# Mutations at the interface of an antibody Fv and a barstar-domain protein

The target is a barstar (barnase inhibitor) domain-containing protein from Betaproteobacteria. The site is a largely helical surface, rich in aspartate and glutamate, with hydrophobic side chains among them.

Target sequence: MRTESPMKNAIHSFKTESTLTLDLKGVRSKKALMEALGTSLKLPKHYGQNWDAFADCVMDADWAKAAGYTVLVLDSAAAQKRFGEDWDTLTDILEEACDWWGERDKAFHVVMA

Starting Fv: VH: QVQLQESGPGLVKPSETLSLTCTVSGFSVRIGYWHWVRQAPGKGLEWLGVINVRRPTKYNTPFTSRLTISVDTSKNQFSLKLSSVTAADTAVYYCARLSRSRRTHWGQGTLVTVSS VL: EIVLTQSPDFQSVTPKEKVTITCRASQSVSSYLHWYQQKPDQSPKLLIKHASTLESGIPSRFSGSGSGTDFTLTINSLEAEDAATYYCQQYQSYPVTFGQGTKLEIK

The predicted pose of the binder on its target:
């Protein structure tokens, strides 16, 4: 290993009860993105399929019943190019959620792949 | 498409309160982190504080006794009040949307002069 | 508080030359470091985000590298329009902090 990378080759374990996979391959519209968020992150039925609703849901104790969460985001580099500002919005909310749950002693990890 | 614009008086008398408003368009102020940064003439950038609608407001240590940042979600605005100003508070004030790893957005800046 | 120290404070450079600006953090900021260009009477303009990701619309002669505490902004072939002041900024932790700035002039 001659370069410094953000993660070394190793087996990594996280103490979480829930792993959620957001697979963005083939998700090509804002409408499809909002639907994928609802389905993949198991958002409640009243999720209004907009950014404010998404933020409210992922920072809600009634949604976050598990001891911790790992959110795996697949096809992230292509999704970043495809969605532009909507990608920035998604990632802003996910970063806010990491802060929110960290302050509440709940593991919340987002992995971009 | 996301745009931030500062507004407020350009001249404030010493000992009074400097008050600025940032109007946000193209994005909801309910999402993300909204910052105030200032720059004294010929000087570097100085972070003042941040507001998020779901978290406690954070202030840079020198300003904790004089600075209030607030948000008005109905107008899609956030605001700054800095009390007991002196000539040292003369600066260009920026509102900004900052992110840890993603794109940032800045207002055009507004000069506030503190003078008798 | 994480202090960012830029080097040099000032540099006068010939067009088409390579320019390297460094930013050293007093403690690790991981890769949560941005680079800005600021021209007189303008707001800061984002050049590089997340240590090394070029912002859309920024010329490819700009690049960023580093992680942890040592970061570099490189301009591979300086153009006259690149005369400006450059700042690094970290957002690993509050307070958000900026480097003191590096002013580039054209000879």
């Amino acid at each position: 290993m001659r370069t410094e990378s953000p993660m070394k080759n190793a087996i990594h374990s996280f103490k979480t009860e829930s792993t959620l996979t957001l697979d963005l391959k083939g998700v090509r519209s804002k409408k499809a993105l909002m639907e994928a968020l609802g389905t993949s992150l198991k958002l409640p039925k009243h999720y209004g399929q907009n950014w404010d609703a998404f933020a409210d849901c992922v920072m809600d104790a009634d949604w976050a019943k598990a001891a911790g969460y790992t959110v795996l985001v697949l096809d992230s580099a292509a999704a970043q190019k495809r969605f532009g500002e909507d990608w920035d919005t998604l990632t802003d909310i996910l970063e806010e959620a990491c802060d929110w749950w960290g302050e509440r002693d709940k593991a919340f990890h987002v992995v971009m792949a | 498409q996301v745009q931030l614009q500062e507004s407020g008086p350009g001249l404030v008398k010493p000992s009074e309160t400097l008050s600025l408003t940032c109007t946000v368009s193209g994005f909801s102020v309910r999402i993300g982190y909204w910052h105030w940064v200032r720059q004294a003439p010929g000087k570097g950038l100085e972070w003042l504080g941040v507001i998020n609608v779901r978290r406690p407001t954070k202030y840079n240590t020198p300003f904790t006794s004089r600075l209030t940042i607030s948000v008005d979600t109905s107008k899609n605005q956030f605001s700054l009040k800095l009390s007991s100003v002196t000539a040292a508070d003369t600066a260009v004030y920026y509102c900004a949307r900052l992110s840890r790893s993603r794109r940032t957005h800045w207002g055009q800046g507004t000069l506030v002069t503190v003078s008798s | 508080e994480i202090v960012l120290t830029q080097s040099p404070d000032f540099q006068s450079v010939t067009p088409k030359e390579k320019v390297t600006i460094t930013c050293r953090a007093s403690q690790s900021v991981s890769s949560y470091l941005h680079w800005y260009q600021q021209k007189p009477d303008q707001s800061p303009k984002l050049l590089i985000k997340h240590a090394s990701t070029l912002e859309s619309g920024i010329p490819s002669r700009f690049s960023g590298s580093g992680s942890g505490t040592d970061f570099t902004l490189t301009i591979n072939s300086l153009e006259a329009e690149d005369a400006a002041t450059y700042y690094c900024q970290q957002y690993q932790s509050y307070p958000v902090t900026f480097g003191q700035g590096t002013k580039l002039e054209i000879k």

All structures and binding outcomes here come from computation, and none from measurement. Residues are numbered sequentially along each chain, not by an antibody scheme.

## The heavy-chain loops and their periphery

The first mutant combines heavy-chain S28D, R102P and R103E. The original residues hydrogen-bond to target Asp52, hydrogen-bond to target Thr91 and form a salt bridge with target Asp88, respectively. Our calculations indicate that the combination strongly disfavors complex formation relative to the starting design. No reliable pose emerges. The new carboxylates may repel the acidic site, and proline may distort CDR-H3.

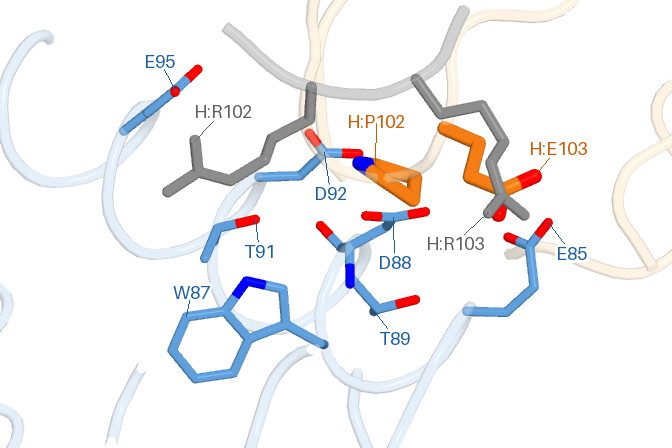
Heavy-chain R102P and R103E laid onto the earlier pose near target Asp88 and Thr91, with old side chains gray, new ones orange and target residues blue. These views use one predicted model apiece and draw its polar contacts as dashes; the text follows the consensus of the predictions, so the two can differ.

Heavy-chain R102N replaces only the arginine that lies against target Thr91 and hydrogen-bonds to it. The predicted effect on binding is favorable, and this mutant becomes the running best. Asparagine bonds to target Thr91, Asp92 and the Asp88 backbone, while heavy-chain Ser99 gains a bond to target Asp92. The short amide probably fits these closely spaced polar groups better than arginine does.

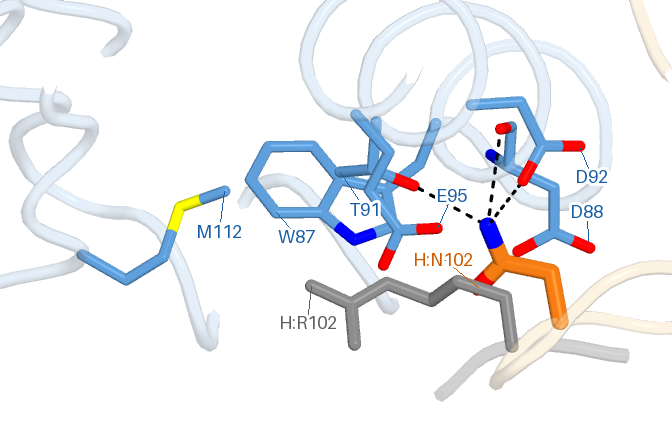
Heavy-chain R102N with target Asp88, Thr91 and Asp92.

Light-chain S30G removes a CDR-L1 side chain that has no persistent target contact. The modelled binder grips the target about as well as the running best, which is retained. Glycine makes no contact either, consistent with a position outside the interface.

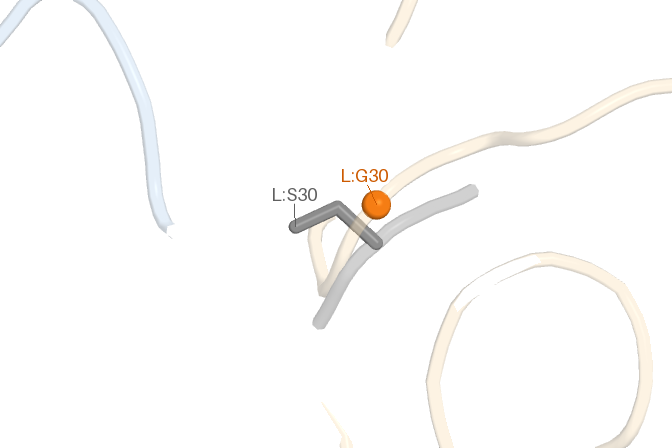
Light-chain S30G, with no target residue close enough to draw.

Heavy-chain S99A and N102P replace two hydrogen-bond partners of target Asp92, the asparagine also engaging target Asp88 and Thr91. This mutant is expected to bind far worse. Its placement is uncertain, but neither new side chain can hydrogen-bond, and proline may again constrain the loop unfavorably.

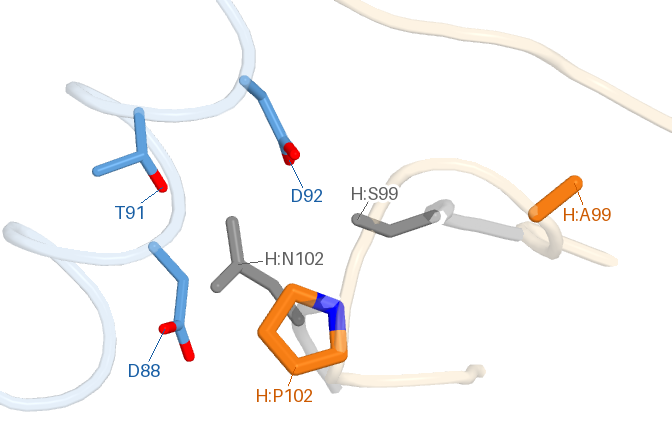
Heavy-chain S99A and N102P with target Asp88, Thr91 and Asp92.

## Heavy-chain arginines facing the acidic helices

Heavy-chain R30S removes an arginine paired with target Asp52 and Asp56, while heavy-chain R55Y replaces one that touches target Asp99 and pairs with Glu103. With both in place, predicted binding falls. Tyrosine still rests against target Asp99 and Glu103, but serine only grazes Asp52. Losing the salt bridges of heavy-chain Arg30 is a plausible cause, although the mutations are not separated.

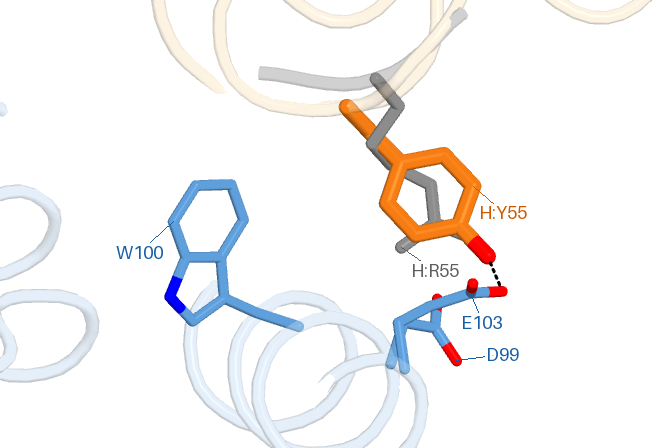
Heavy-chain R55Y with target Asp99, Trp100 and Glu103.

Heavy-chain R55K and R103K exchange arginines that pair, respectively, with target Glu103 and with target Glu85 and Asp88. Our calculations indicate that the exchange disfavors complex formation. The lysines keep the bridges to target Glu103 and Asp88, but the Glu85 bridge disappears, and heavy-chain residue 55 lies against target Trp100 instead of Asp99. Because charge is conserved, side-chain shape or reach probably accounts for the difference.

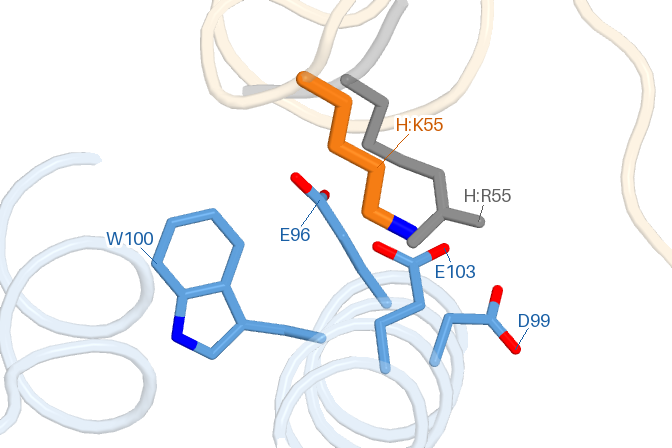
Heavy-chain R55K with target Asp99, Trp100 and Glu103.

Heavy-chain R100S removes the CDR-H3 arginine that forms a salt bridge with target Asp99. The computed effect on binding is strongly unfavorable. Serine hydrogen-bonds to target Glu95 and touches Arg2, and heavy-chain Arg103 loses its bridge to target Asp88. A short, neutral side chain apparently cannot replace the charge pairing with target Asp99.

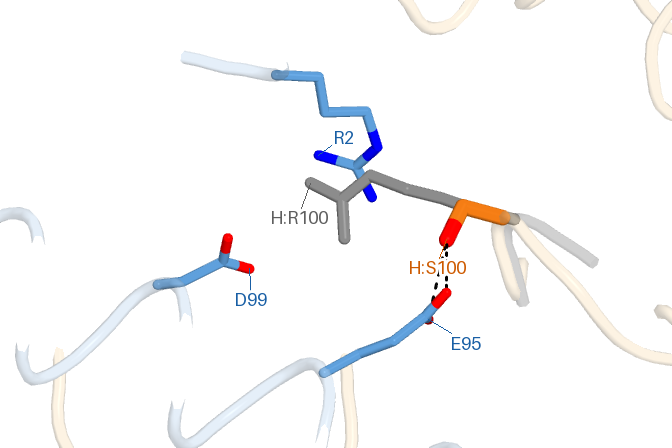
Heavy-chain R100S with target Arg2, Glu95 and Asp99.

The next mutant joins heavy-chain R55M and L98F with light-chain S30G. Of the original residues, only the arginine contacts the target, at Asp99 and Glu103. This binder is predicted to grip better, and all three mutations enter the running best. Methionine gives up the salt bridge but lies across target Asp99, Trp100 and Glu103, where a flexible nonpolar chain may suit the indole and neighboring methylenes. Phenylalanine and glycine make no lasting contact. Since light-chain S30G alone is neutral, the gain probably involves methionine packing, loop support from phenylalanine, or both.

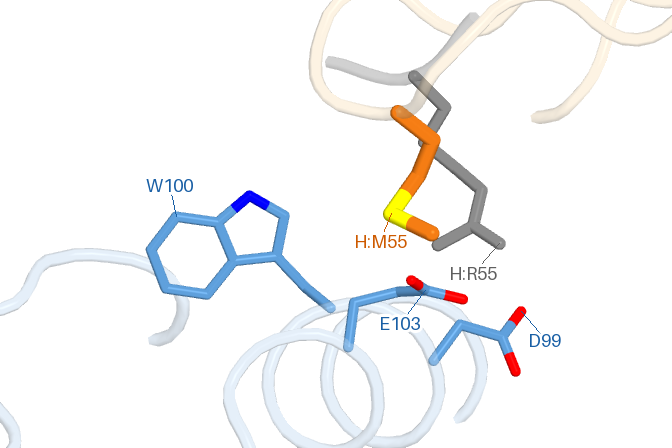
Heavy-chain R55M with target Asp99, Trp100 and Glu103.

## The helical face and the target's N-terminal segment

Heavy-chain R100K alters the arginine that pairs with target Asp99 near Arg2, and light-chain Q92Y replaces a glutamine that brushes target Glu4. The mutant is expected to bind worse than the running best. Lysine makes a backbone hydrogen bond with target Glu95 but no bridge to Asp99, and tyrosine finds no stable partner. As with serine at heavy-chain position 100, the missing bridge is the likely cost.

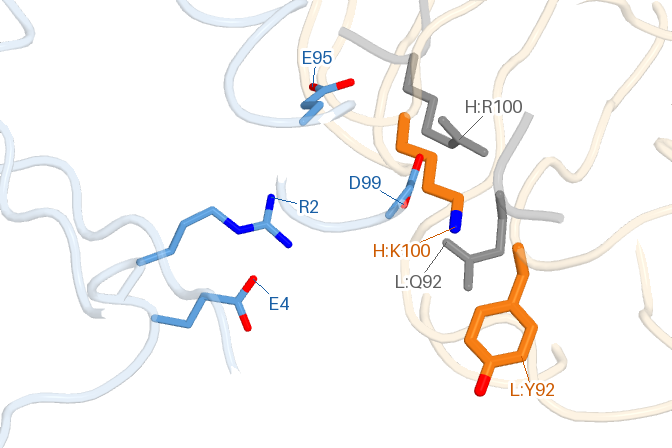
Heavy-chain R100K and light-chain Q92Y with target Arg2, Glu4, Glu95 and Asp99.

Heavy-chain R100S and N102Y are combined with light-chain Y32L. The outgoing residues provide the bridge to target Asp99, the hydrogen bonds around target Thr91 and packing against target Arg2. With these mutations in place, modelled binding falls sharply. The pose shifts: serine bonds to target Thr91 and Asp92, the new tyrosine scarcely reaches Arg2, and leucine meets Arg2 and Glu4. These contacts apparently cannot compensate for the lost bridge and asparagine network.

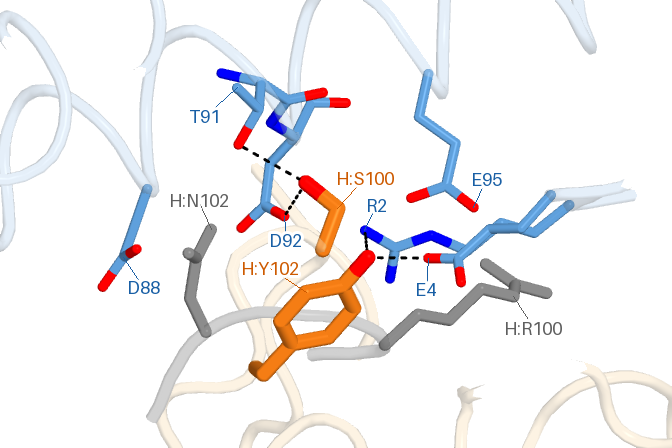
Heavy-chain R100S and N102Y near target Arg2, Thr91 and Asp92, with the old binder laid onto the new pose.

Heavy-chain S28N and I31V accompany light-chain Y32W. The serine bonds to target Asp52, the isoleucine nestles against target Trp51, Asp52 and Ile93, and the tyrosine touches target Arg2. Our calculations indicate that this set strongly disfavors complex formation. In a shifted pose, asparagine and tryptophan lack stable contacts, while valine meets target Asp92 and Ile93 and leaves Trp51. Looser anchoring of CDR-H1 may contribute.

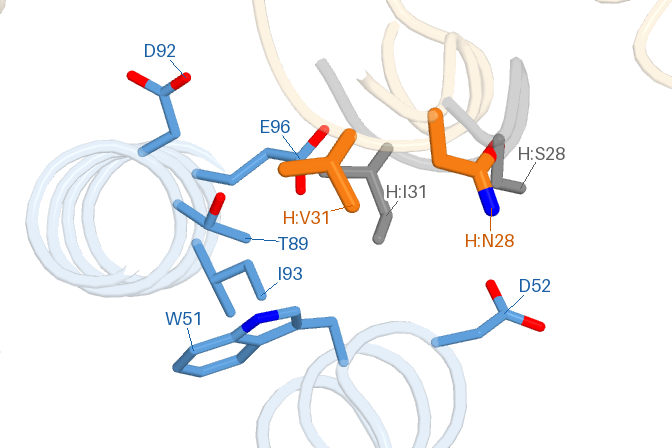
Heavy-chain S28N and I31V with target Trp51, Asp52 and Ile93.

Light-chain Q92R places a positive charge where glutamine skims target Glu4. The predicted effect on binding is negligible, and the running best stands. Arginine forms no persistent contact, suggesting that proximity to a carboxylate is not enough to secure a salt bridge.

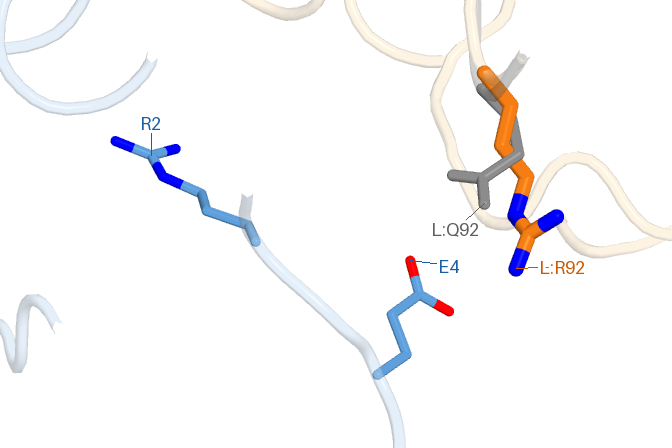
Light-chain Q92R with target Arg2 and Glu4.

Light-chain Y32E substitutes a carboxylate for the ring resting on target Arg2. The modelled binder grips the target worse. Glutamate does not pair with that arginine, and heavy-chain Ile31 loses contact with target Asp52. An unpaired negative charge near an acidic target may be the liability.

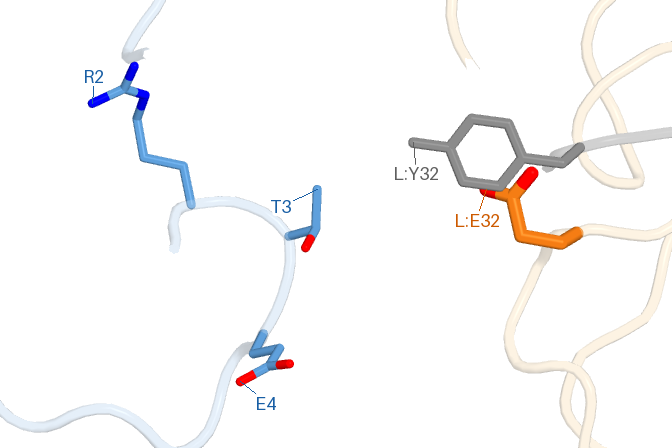
Light-chain Y32E with target Arg2, Thr3 and Glu4.

Heavy-chain N52H and S99G come with light-chain S31K. The original heavy-chain residues lightly touch target Glu96 and bond to target Asp92, respectively, whereas the light-chain serine has no partner. This mutant is expected to bind much worse. None of the new residues holds a contact, and heavy-chain Asn102 loses its bond to target Thr91. Histidine's bulk or glycine's flexibility could be responsible.

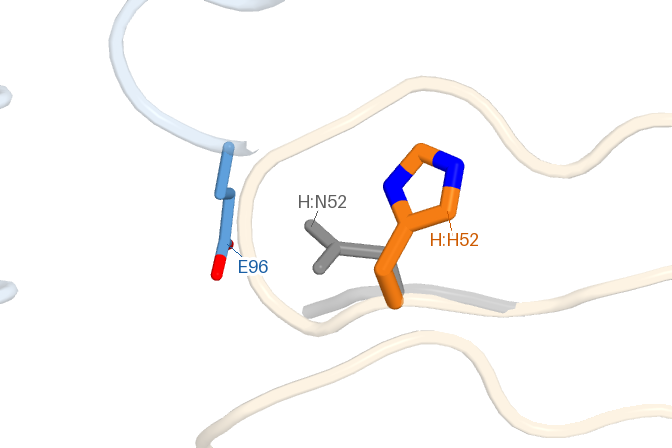
Heavy-chain N52H with target Glu96.

Light-chain Q92K replaces the glutamine in marginal contact with target Glu4. With lysine in place, predicted binding stays level, and the mutation is not carried forward. Like arginine here, lysine does not engage the target, so the position appears to contribute little.

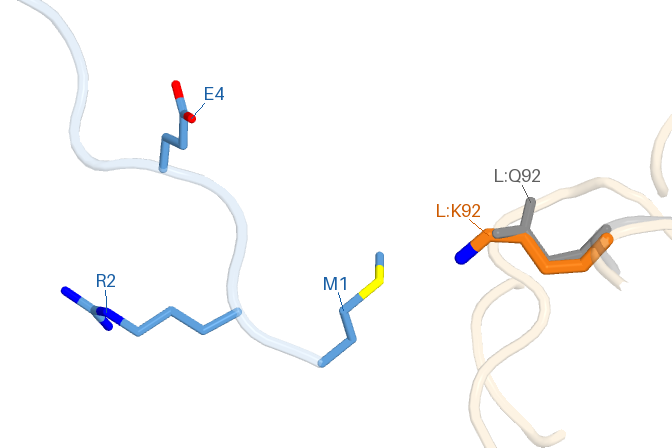
Light-chain Q92K with target Met1, Arg2 and Glu4.

Heavy-chain S101R replaces a serine without a regular target partner, and light-chain Y32N removes the ring lying on target Arg2. Our calculations indicate that the pair favors complex formation, and both join the running best. Arginine only brushes target Glu95 and asparagine has no stable contact, so the contacts do not explain the gain. Longer-range attraction to the acidic helix is one possibility.

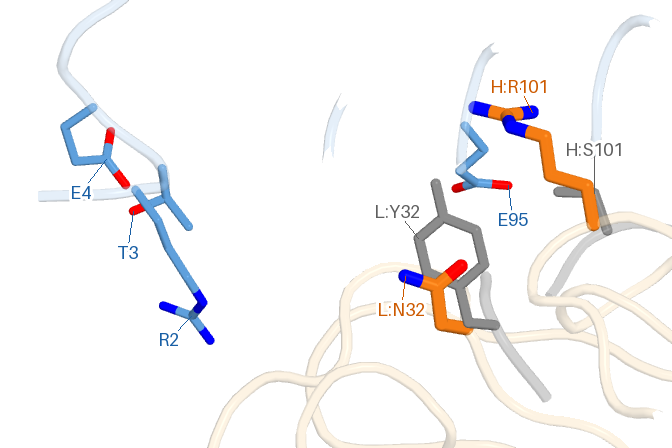
Heavy-chain S101R and light-chain Y32N with target Arg2, Glu4 and Glu95.

## The complete interface

The overall best design carries heavy-chain R55M, L98F, S101R and R102N with light-chain S30G and Y32N. It is predicted to bind far better than the starting Fv, with a confidently modelled interface.

Final Fv: VH: QVQLQESGPGLVKPSETLSLTCTVSGFSVRIGYWHWVRQAPGKGLEWLGVINVRMPTKYNTPFTSRLTISVDTSKNQFSLKLSSVTAADTAVYYCARFSRRNRTHWGQGTLVTVSS VL: EIVLTQSPDFQSVTPKEKVTITCRASQSVGSNLHWYQQKPDQSPKLLIKHASTLESGIPSRFSGSGSGTDFTLTINSLEAEDAATYYCQQYQSYPVTFGQGTKLEIK

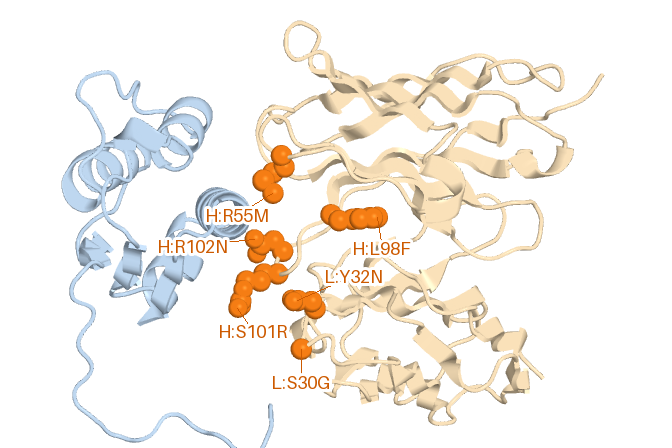
The final complex, with the target pale blue, the binder pale orange and side chains that differ from the start as orange spheres.

The predictions favor an interface carried by the heavy chain, with arginines placed directly against carboxylates. Heavy-chain Arg30 pairs with target Asp52 and Asp56, Arg54 with target Asp56 and Glu96, Arg97 with target Asp92, and Arg100 with target Asp99. Of these, only the last is tested by a single mutation.

They also favor small polar heavy-chain residues: Asn102 and Ser99 around target Asp92, Ser28 at target Asp52, and Asn52 at target Glu96. Nonpolar packing comes from heavy-chain Ile31 against target Trp51 and Ile93, and heavy-chain Met55 against target Trp100. Apart from heavy-chain Asn102, these preferences rest on combined mutations.

The predictions argue against shortening heavy-chain Arg100 or adding unpaired acidic residues and, less directly, against proline or a bulky ring at heavy-chain position 102. Extra positive charge brings no computed benefit at light-chain position 92, so its placement appears to matter even against this acidic target.